# Nanobody edits against a UPF0033 domain protein

The target is a UPF0033 domain-containing protein from Pseudomonadota: MTHIDARGMRCPWPAIRLARALRDGATMVEIEADDPRAAGELTSAASAVGARLEVVREGLFRIER

The starting nanobody, numbered sequentially along its chain: QVQLQESGGGLVQPGGSLRLSCAASGFTSTTLTMSWVRQAPGEGREWVSGIGVYTGRTDYADSVKGRFTIARDNVKNTLYLLMDSLKSDDTAVYYCAKSRTTIIPRPLGDFDSWGQGTQVTVSS

Structure prediction before any mutation:
């Protein structure tokens, strides 16, 4: 599992970090992000590669493929 | 936490129409999908329709395809179910439910919050 701490990053940077991890072959990623727009942008990044996204808790997202 | 409040139910004749609303209040950043689920008298709960909050993708149970339409107003944070061509078999309590996943869940255990329900009665 890959862990990304993107707290304090504004969009689009959390989604860029996620997309890079997935491109590099990660099959399960947890990412922390606190920008209010992060859920939508992370959803878009996960959907682009057919990955499932879950909100584990406020500000913590799990992506799995 | 997210609170869900359904409204718009009532008594309607066969062939009639209703619009159900589900107002979501509180903090909604964890909601990724929303669904309508119904429970007829003496029966288990049946998933009816769902929508992805960010994707806009919709899905419907075969029993309601072509008659029901799910929609969401992102500004009001309100989920709708437009029901046309109602039949007596549609009589049920209709619940709004939400999930933290991007895949629209159908198993009832995959929803993390439910409203209290609104009664729809279809009778002549």
């Amino acid at each position: 599992m890959t862990h990304i701490d993107a707290r304090g990053m504004r969009c689009p940077w959390p989604a860029i970090r996620l997309a890079r991890a997935l491109r590099d072959g990660a099959t399960m990623v947890e990412i922390e992000a606190d920008d209010p727009r992060a859920a939508g942008e992370l959803t878009s990044a996960a959907s682009a590669v057919g990955a499932r996204l879950e909100v584990v808790r406020e500000g913590l997202f799990r992506i799995e493929r | 936490q997210v609170q869900l409040q359904e409204s718009g139910g009532g008594l309607v004749q066969p062939g009639g129409s209703l619009r159900l609303s589900c107002a979501a209040s509180g903090f909604t950043s964890t909601t990724l999908t929303m669904s309508w689920v119904r429970q007829a008298p003496g029966e288990g709960r049946e998933w009816v329709s769902g929508i992805g909050v960010y994707t806009g993708r919709t899905d419907y149970a075969d029993s309601v395809k072509g008659r029901f339409t799910i929609a969401r107003d992102n500004v009001k944070n309100t989920l709708y179910l437009l029901m046309d061509s109602l039949k007596s078999d549609d009589t049920a309590v209709y619940y709004c439910a939400k999930s933290r996943t991007t895949i629209i869940p159908r198993p009832l255990g995959d929803f993390d919050s439910w409203g209290q329900g609104t009664q729809v009665t279809v009778s002549s």

All structures here are computed, so every effect on binding is a prediction rather than a measurement.

## The binder's loops and the target's strand

Problem: In the binder's CDR1 loop, Phe27 rests against target Glu58, and Leu32 against target Leu53 and Val55. What follows from changing phenylalanine 27 to aspartate and leucine 32 to glutamine?

Solution: The mutant is predicted to bind more weakly than the starting design, which remains the baseline. No reliable pose emerges. Charge repulsion near Glu58 or a polar amide on a hydrophobic patch could be responsible.

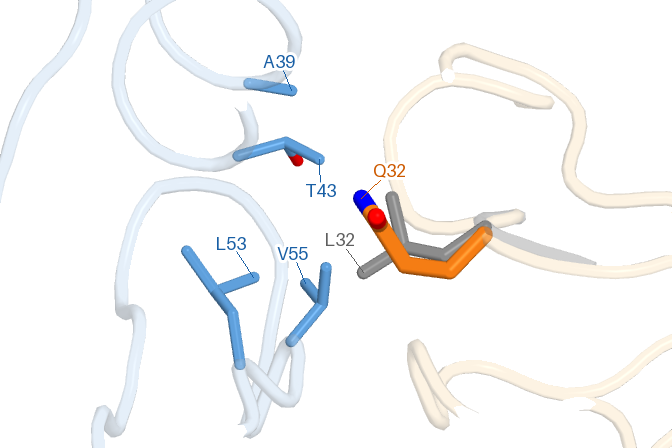
Leucine 32 to glutamine on the baseline pose, with the old side chain gray, the new one orange, and target Ala39, Thr43, Leu53 and Val55 blue. The close-ups each come from a single predicted structure, whose polar contacts are dashed; the text goes by what most predictions agree on, which may be fewer bonds.

Problem: Asp110, in CDR3, has no steady contact with the target. Does changing aspartate 110 to alanine matter?

Solution: Predicted binding is about the same, and the edit is not kept. Alanine makes no steady contact either, although binder Phe27 loses touch with target Glu58.

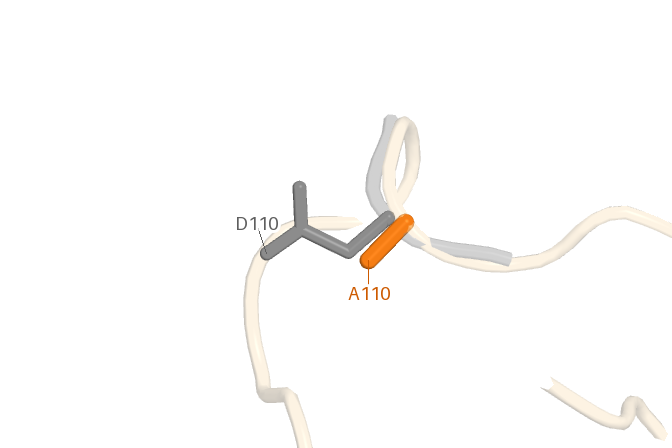
Aspartate 110 to alanine, with no target residue close enough to draw.

Problem: Binder Thr30 touches target Val55, Thr55 in CDR2 grazes target Thr43 and Ser47, and Ile103 in CDR3 meets target Arg52. What about threonine 30 to phenylalanine, threonine 55 to tyrosine and isoleucine 103 to glutamine together?

Solution: This mutant is predicted to bind more weakly, so the baseline stands. Its placement is uncertain. The aromatic rings may crowd the interface, but no single edit can be blamed.

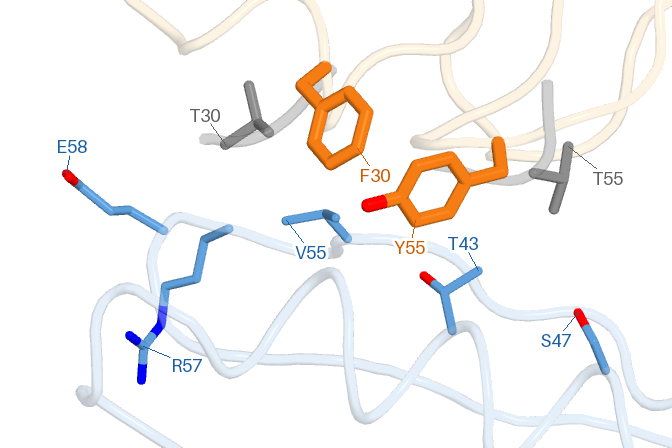
Threonine 30 to phenylalanine and threonine 55 to tyrosine, overlaid near target Thr43, Ser47, Val55, Arg57 and Glu58.

## CDR2 and the target's helix

Problem: Binder Leu32 lies against target Leu53 and Val55, while binder Gly52 and Arg106 lack steady contacts. How do leucine 32 to isoleucine, glycine 52 to aspartate and arginine 106 to proline fare?

Solution: The mutant is predicted to bind more tightly and becomes the baseline. Ile32 keeps both partners, Asp52 brushes target Thr43, and Pro106 makes no steady contact. Binder Thr102 stops touching Thr43. The contacts do not explain the gain, which might reflect a better fit or a stiffer CDR3.

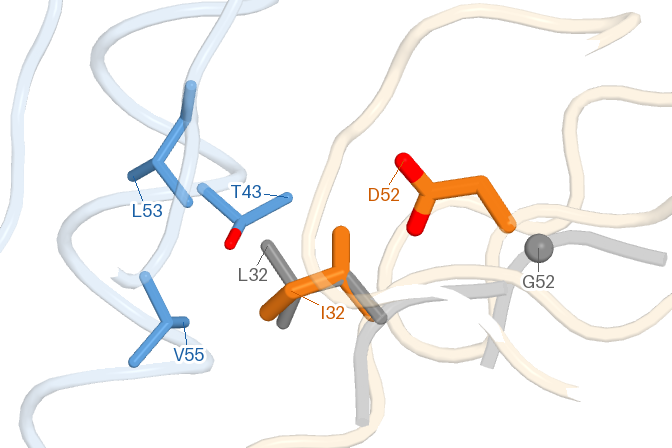
Leucine 32 to isoleucine and glycine 52 to aspartate, with target Thr43, Leu53 and Val55.

Problem: Binder Phe27 now has no steady partner, and binder Thr55 skims Thr43, Ser44 and Ser47 on the target's helix. What comes of phenylalanine 27 to leucine with threonine 55 to aspartate?

Solution: Predicted to bind far more weakly, this mutant is dropped. It has no dependable pose. A charge so near the helix may shed water without finding a partner, though leucine could also contribute.

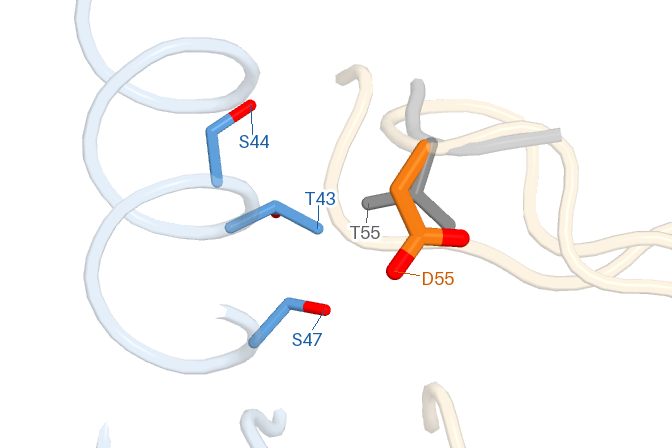
Threonine 55 to aspartate, overlaid beside target Thr43, Ser44 and Ser47.

Problem: Binder Ile32 contacts target Leu53 and Val55. On the target's helix, binder Tyr54 covers Ala39, Gly40 and Thr43, with binder Thr55 touching lightly alongside. What happens with isoleucine 32 to leucine, tyrosine 54 to isoleucine and threonine 55 to aspartate?

Solution: The mutant is predicted to bind far more weakly, and none of its edits is kept. It cannot be placed reliably. Asp55 is a suspect shared with the previous mutant, but losing a flat ring against small helix residues may also hurt.

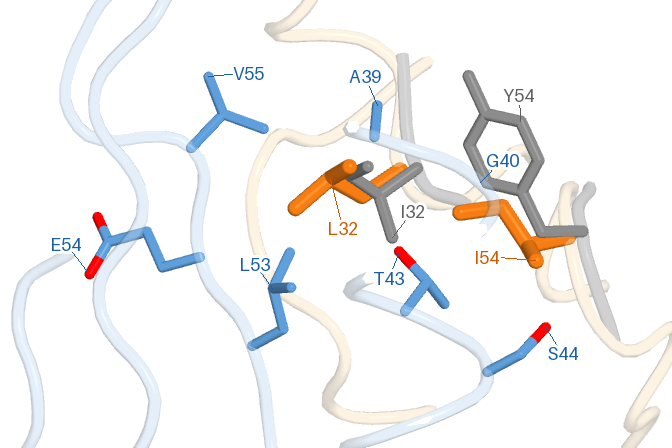
Tyrosine 54 to isoleucine and isoleucine 32 to leucine, overlaid near target Ala39, Gly40, Thr43, Leu53 and Val55.

## CDR1 and CDR3 along the strand

Problem: Binder Asp110 still lacks a steady target contact. What does aspartate 110 to alanine do on this baseline?

Solution: Predicted binding is essentially unchanged, and the baseline stays. Ala110 gains no partner, while binder Thr101 loses contact with target Glu54. Position 110 probably contributes little.

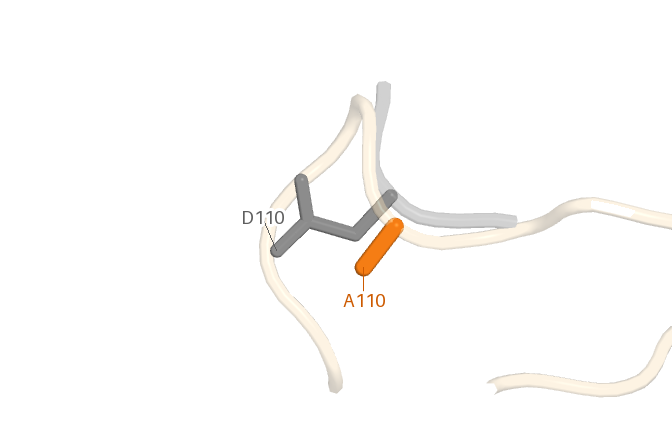
Aspartate 110 to alanine, with no target residue in drawing range.

Problem: Binder Thr30 sits against target Val55 and Glu58. What is the effect of threonine 30 to leucine?

Solution: The mutant is predicted to bind more weakly and is set aside. Leucine keeps both contacts and reaches target Arg57, but binder Arg100 no longer nestles against Val55. That loss may outweigh the added reach.

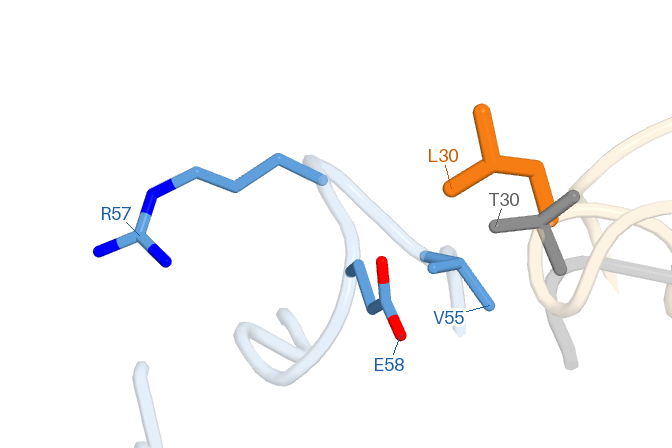
Threonine 30 to leucine, with target Val55, Arg57 and Glu58.

Problem: Binder Tyr54 covers target Ala39, Gly40 and Thr43. Binder Arg100 lies against target Glu54 and Val55, pairs backbones with Val55, and hydrogen-bonds to the backbone of target Val56. What about tyrosine 54 to threonine with arginine 100 to valine?

Solution: This mutant is predicted to bind far more weakly, leaving the baseline unchanged. Its pose is unresolved. The shorter side chains plausibly give up contact on both helix and strand.

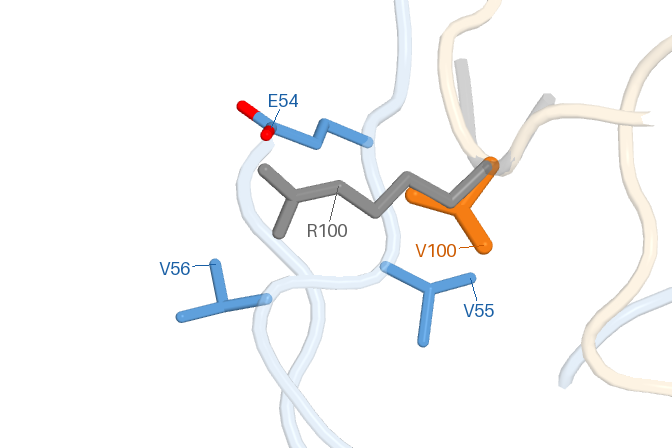
Arginine 100 to valine, overlaid beside target Glu54, Val55 and Val56.

Problem: Binder Arg100 runs along target Glu54 to Val56. What does arginine 100 to threonine do alone?

Solution: With this edit the nanobody is predicted to bind far more weakly, so arginine stays. No clear pose forms. Threonine and valine can both make backbone hydrogen bonds, which suggests that arginine's length or charged tip matters.

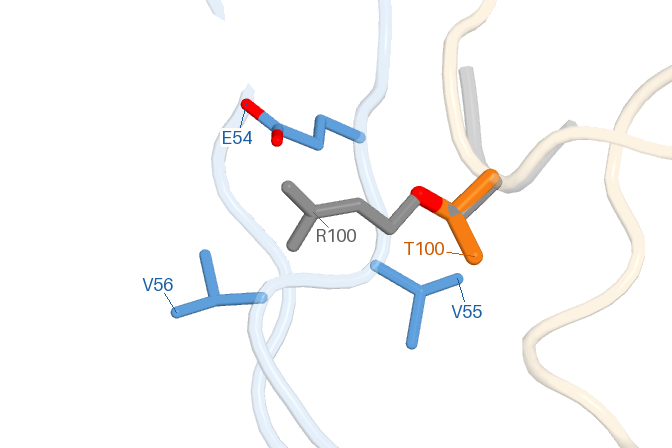
Arginine 100 to threonine, overlaid beside target Glu54, Val55 and Val56.

## Around target Thr43

Problem: Binder Asp52 only brushes target Thr43. How does aspartate 52 to glutamine fare?

Solution: The mutant is predicted to bind far more weakly and is discarded. It has no trustworthy pose, and so light a contact does not explain the loss. Since glycine also serves here in the starting design, space may be limited.

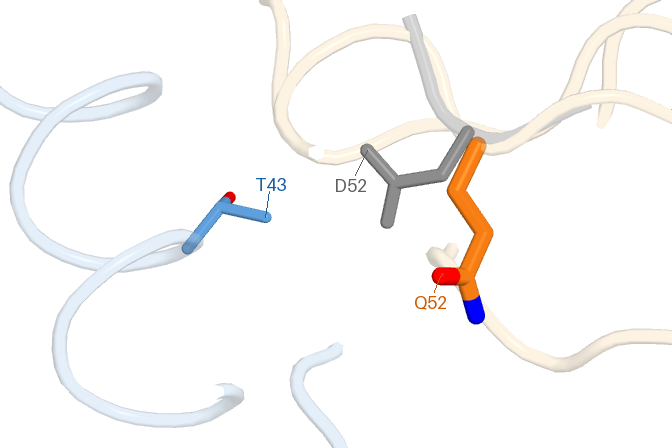
Aspartate 52 to glutamine, overlaid near target Thr43.

Problem: Binder Ile32 meets target Leu53 and Val55, and binder Asp52 borders target Thr43. What follows from isoleucine 32 to threonine plus aspartate 52 to lysine?

Solution: Neither edit is kept, as the mutant is predicted to bind far more weakly. Its position on the target is unclear. Threonine offers less hydrophobic surface, and lysine, like glutamine, may be too long.

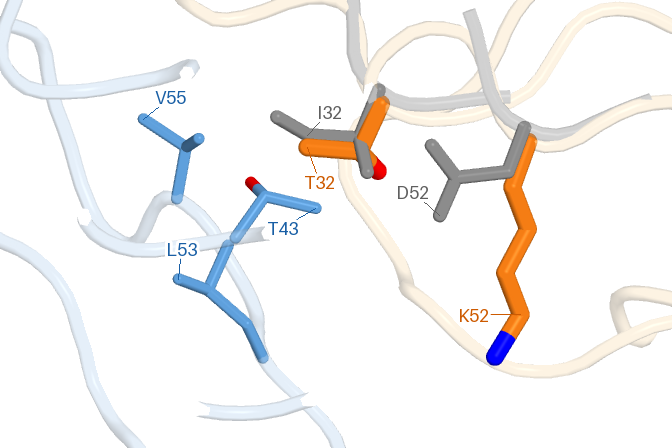
Isoleucine 32 to threonine and aspartate 52 to lysine, overlaid near target Thr43, Leu53 and Val55.

## The target's strand from Arg52 to Glu58

Problem: Binder Phe27 has no steady contact, and binder Ile103 leans on target Arg52. What happens with phenylalanine 27 to arginine and isoleucine 103 to threonine?

Solution: Predicted to bind more tightly, this mutant becomes the baseline. Arg27 forms a salt bridge with target Glu58, and Thr103 hydrogen-bonds to Arg52. Binder Ser29 also gains contact with Glu58, and binder Thr101 with Arg52. Polar partners seem to suit these charged residues, though neither edit is tested alone.

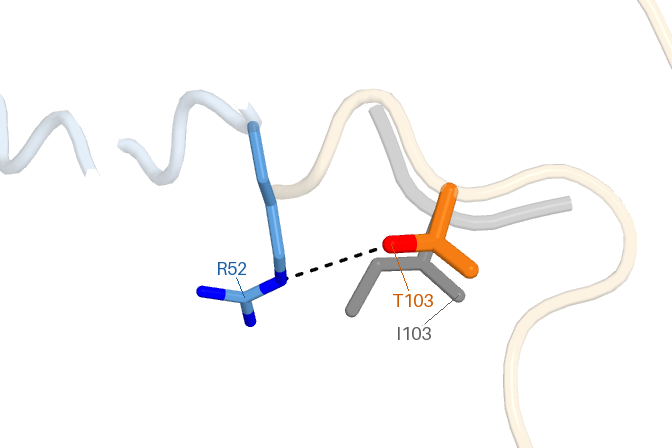
Isoleucine 103 to threonine, with target Arg52.

Problem: Binder Ile32 fits against target Leu53 and Val55. What does isoleucine 32 to phenylalanine do?

Solution: The mutant is predicted to bind far more weakly, so isoleucine remains. No convincing pose appears. Leucine and isoleucine both fit here, suggesting that the ring is too bulky despite being hydrophobic.

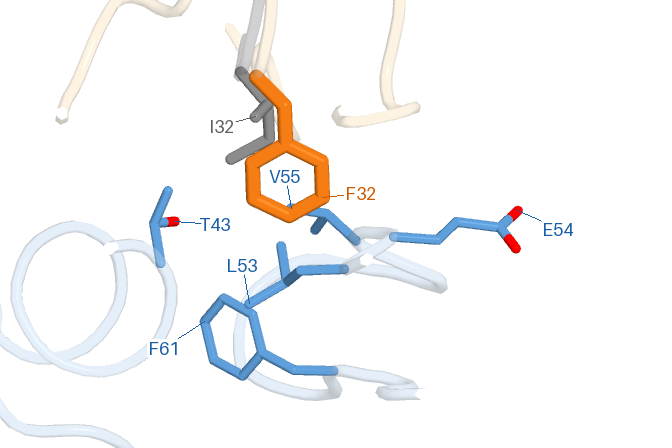
Isoleucine 32 to phenylalanine, overlaid near target Thr43, Leu53, Val55 and Phe61.

Problem: Binder Thr102 presses against target Leu53, with a backbone pairing and a further hydrogen bond to that residue's backbone. What about threonine 102 to tyrosine?

Solution: The tyrosine mutant is predicted to bind far more weakly and is dropped. Its docking is uncertain. Threonine's hydroxyl sits near its own backbone, a compact arrangement that tyrosine probably cannot mimic between paired strands.

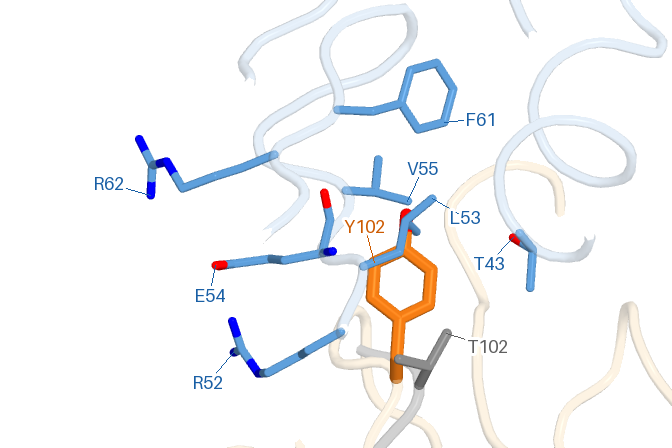
Threonine 102 to tyrosine, overlaid near target Thr43, Arg52, Leu53, Glu54 and Val55.

Problem: In the baseline carrying Arg27 and Thr103, binder Thr30 touches target Val55. How does threonine 30 to leucine fare here?

Solution: The mutant is predicted to bind more tightly and becomes the baseline. Leucine again contacts target Val55, Arg57 and Glu58. Binder Ser29 leaves Glu58, and binder Arg100 loses a hydrogen bond to Val55 while keeping their backbone pairing. This time Arg100 stays packed against Val55, which may explain why the same edit has the opposite outcome.

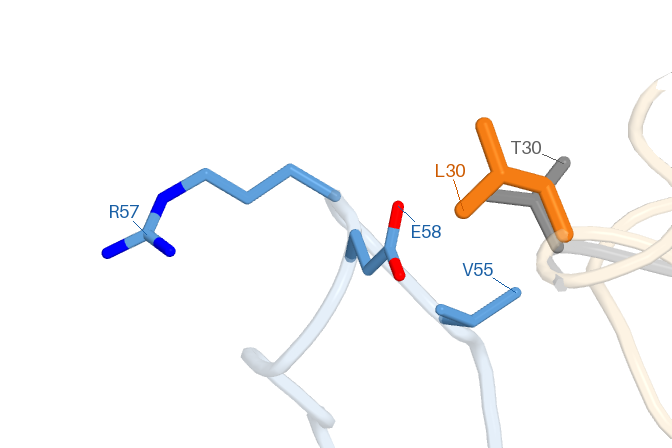
Threonine 30 to leucine, with target Val55, Arg57 and Glu58.

## The whole interface

The best design carries Arg27, Leu30, Ile32, Asp52, Thr103 and Pro106. It is predicted to bind far more tightly than the start, with moderate confidence in the modeled interface.

Its sequence: QVQLQESGGGLVQPGGSLRLSCAASGRTSLTITMSWVRQAPGEGREWVSGIDVYTGRTDYADSVKGRFTIARDNVKNTLYLLMDSLKSDDTAVYYCAKSRTTTIPPPLGDFDSWGQGTQVTVSS

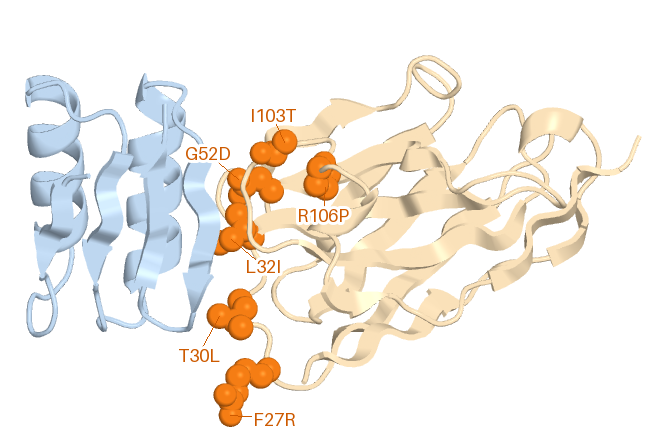
The final complex, with the target pale blue, the binder pale orange, and side chains that differ from the start as orange spheres.

The predictions favor a CDR3 that pairs with the target's strand: long Arg100 at target Val55 and Val56, Thr101 at target Glu54, and compact Thr102 at target Leu53. In CDR1 they favor medium aliphatic side chains, with Ile32 on target Leu53 and Val55 and, depending on the other edits, Leu30 reaching target Arg57. Binder Tyr54 covers the helix, though the need for its ring is never isolated.

Binder Arg27 and Thr103 are favored as a pair, but their polar contacts are not among the steady ones in the final model.

The predictions disfavor aromatic bulk at binder positions 32 and 102, a short side chain at 100 and a long one at 52. Less certainly, since these come only with other edits, they also disfavor polar residues at 32 and aspartate at 55.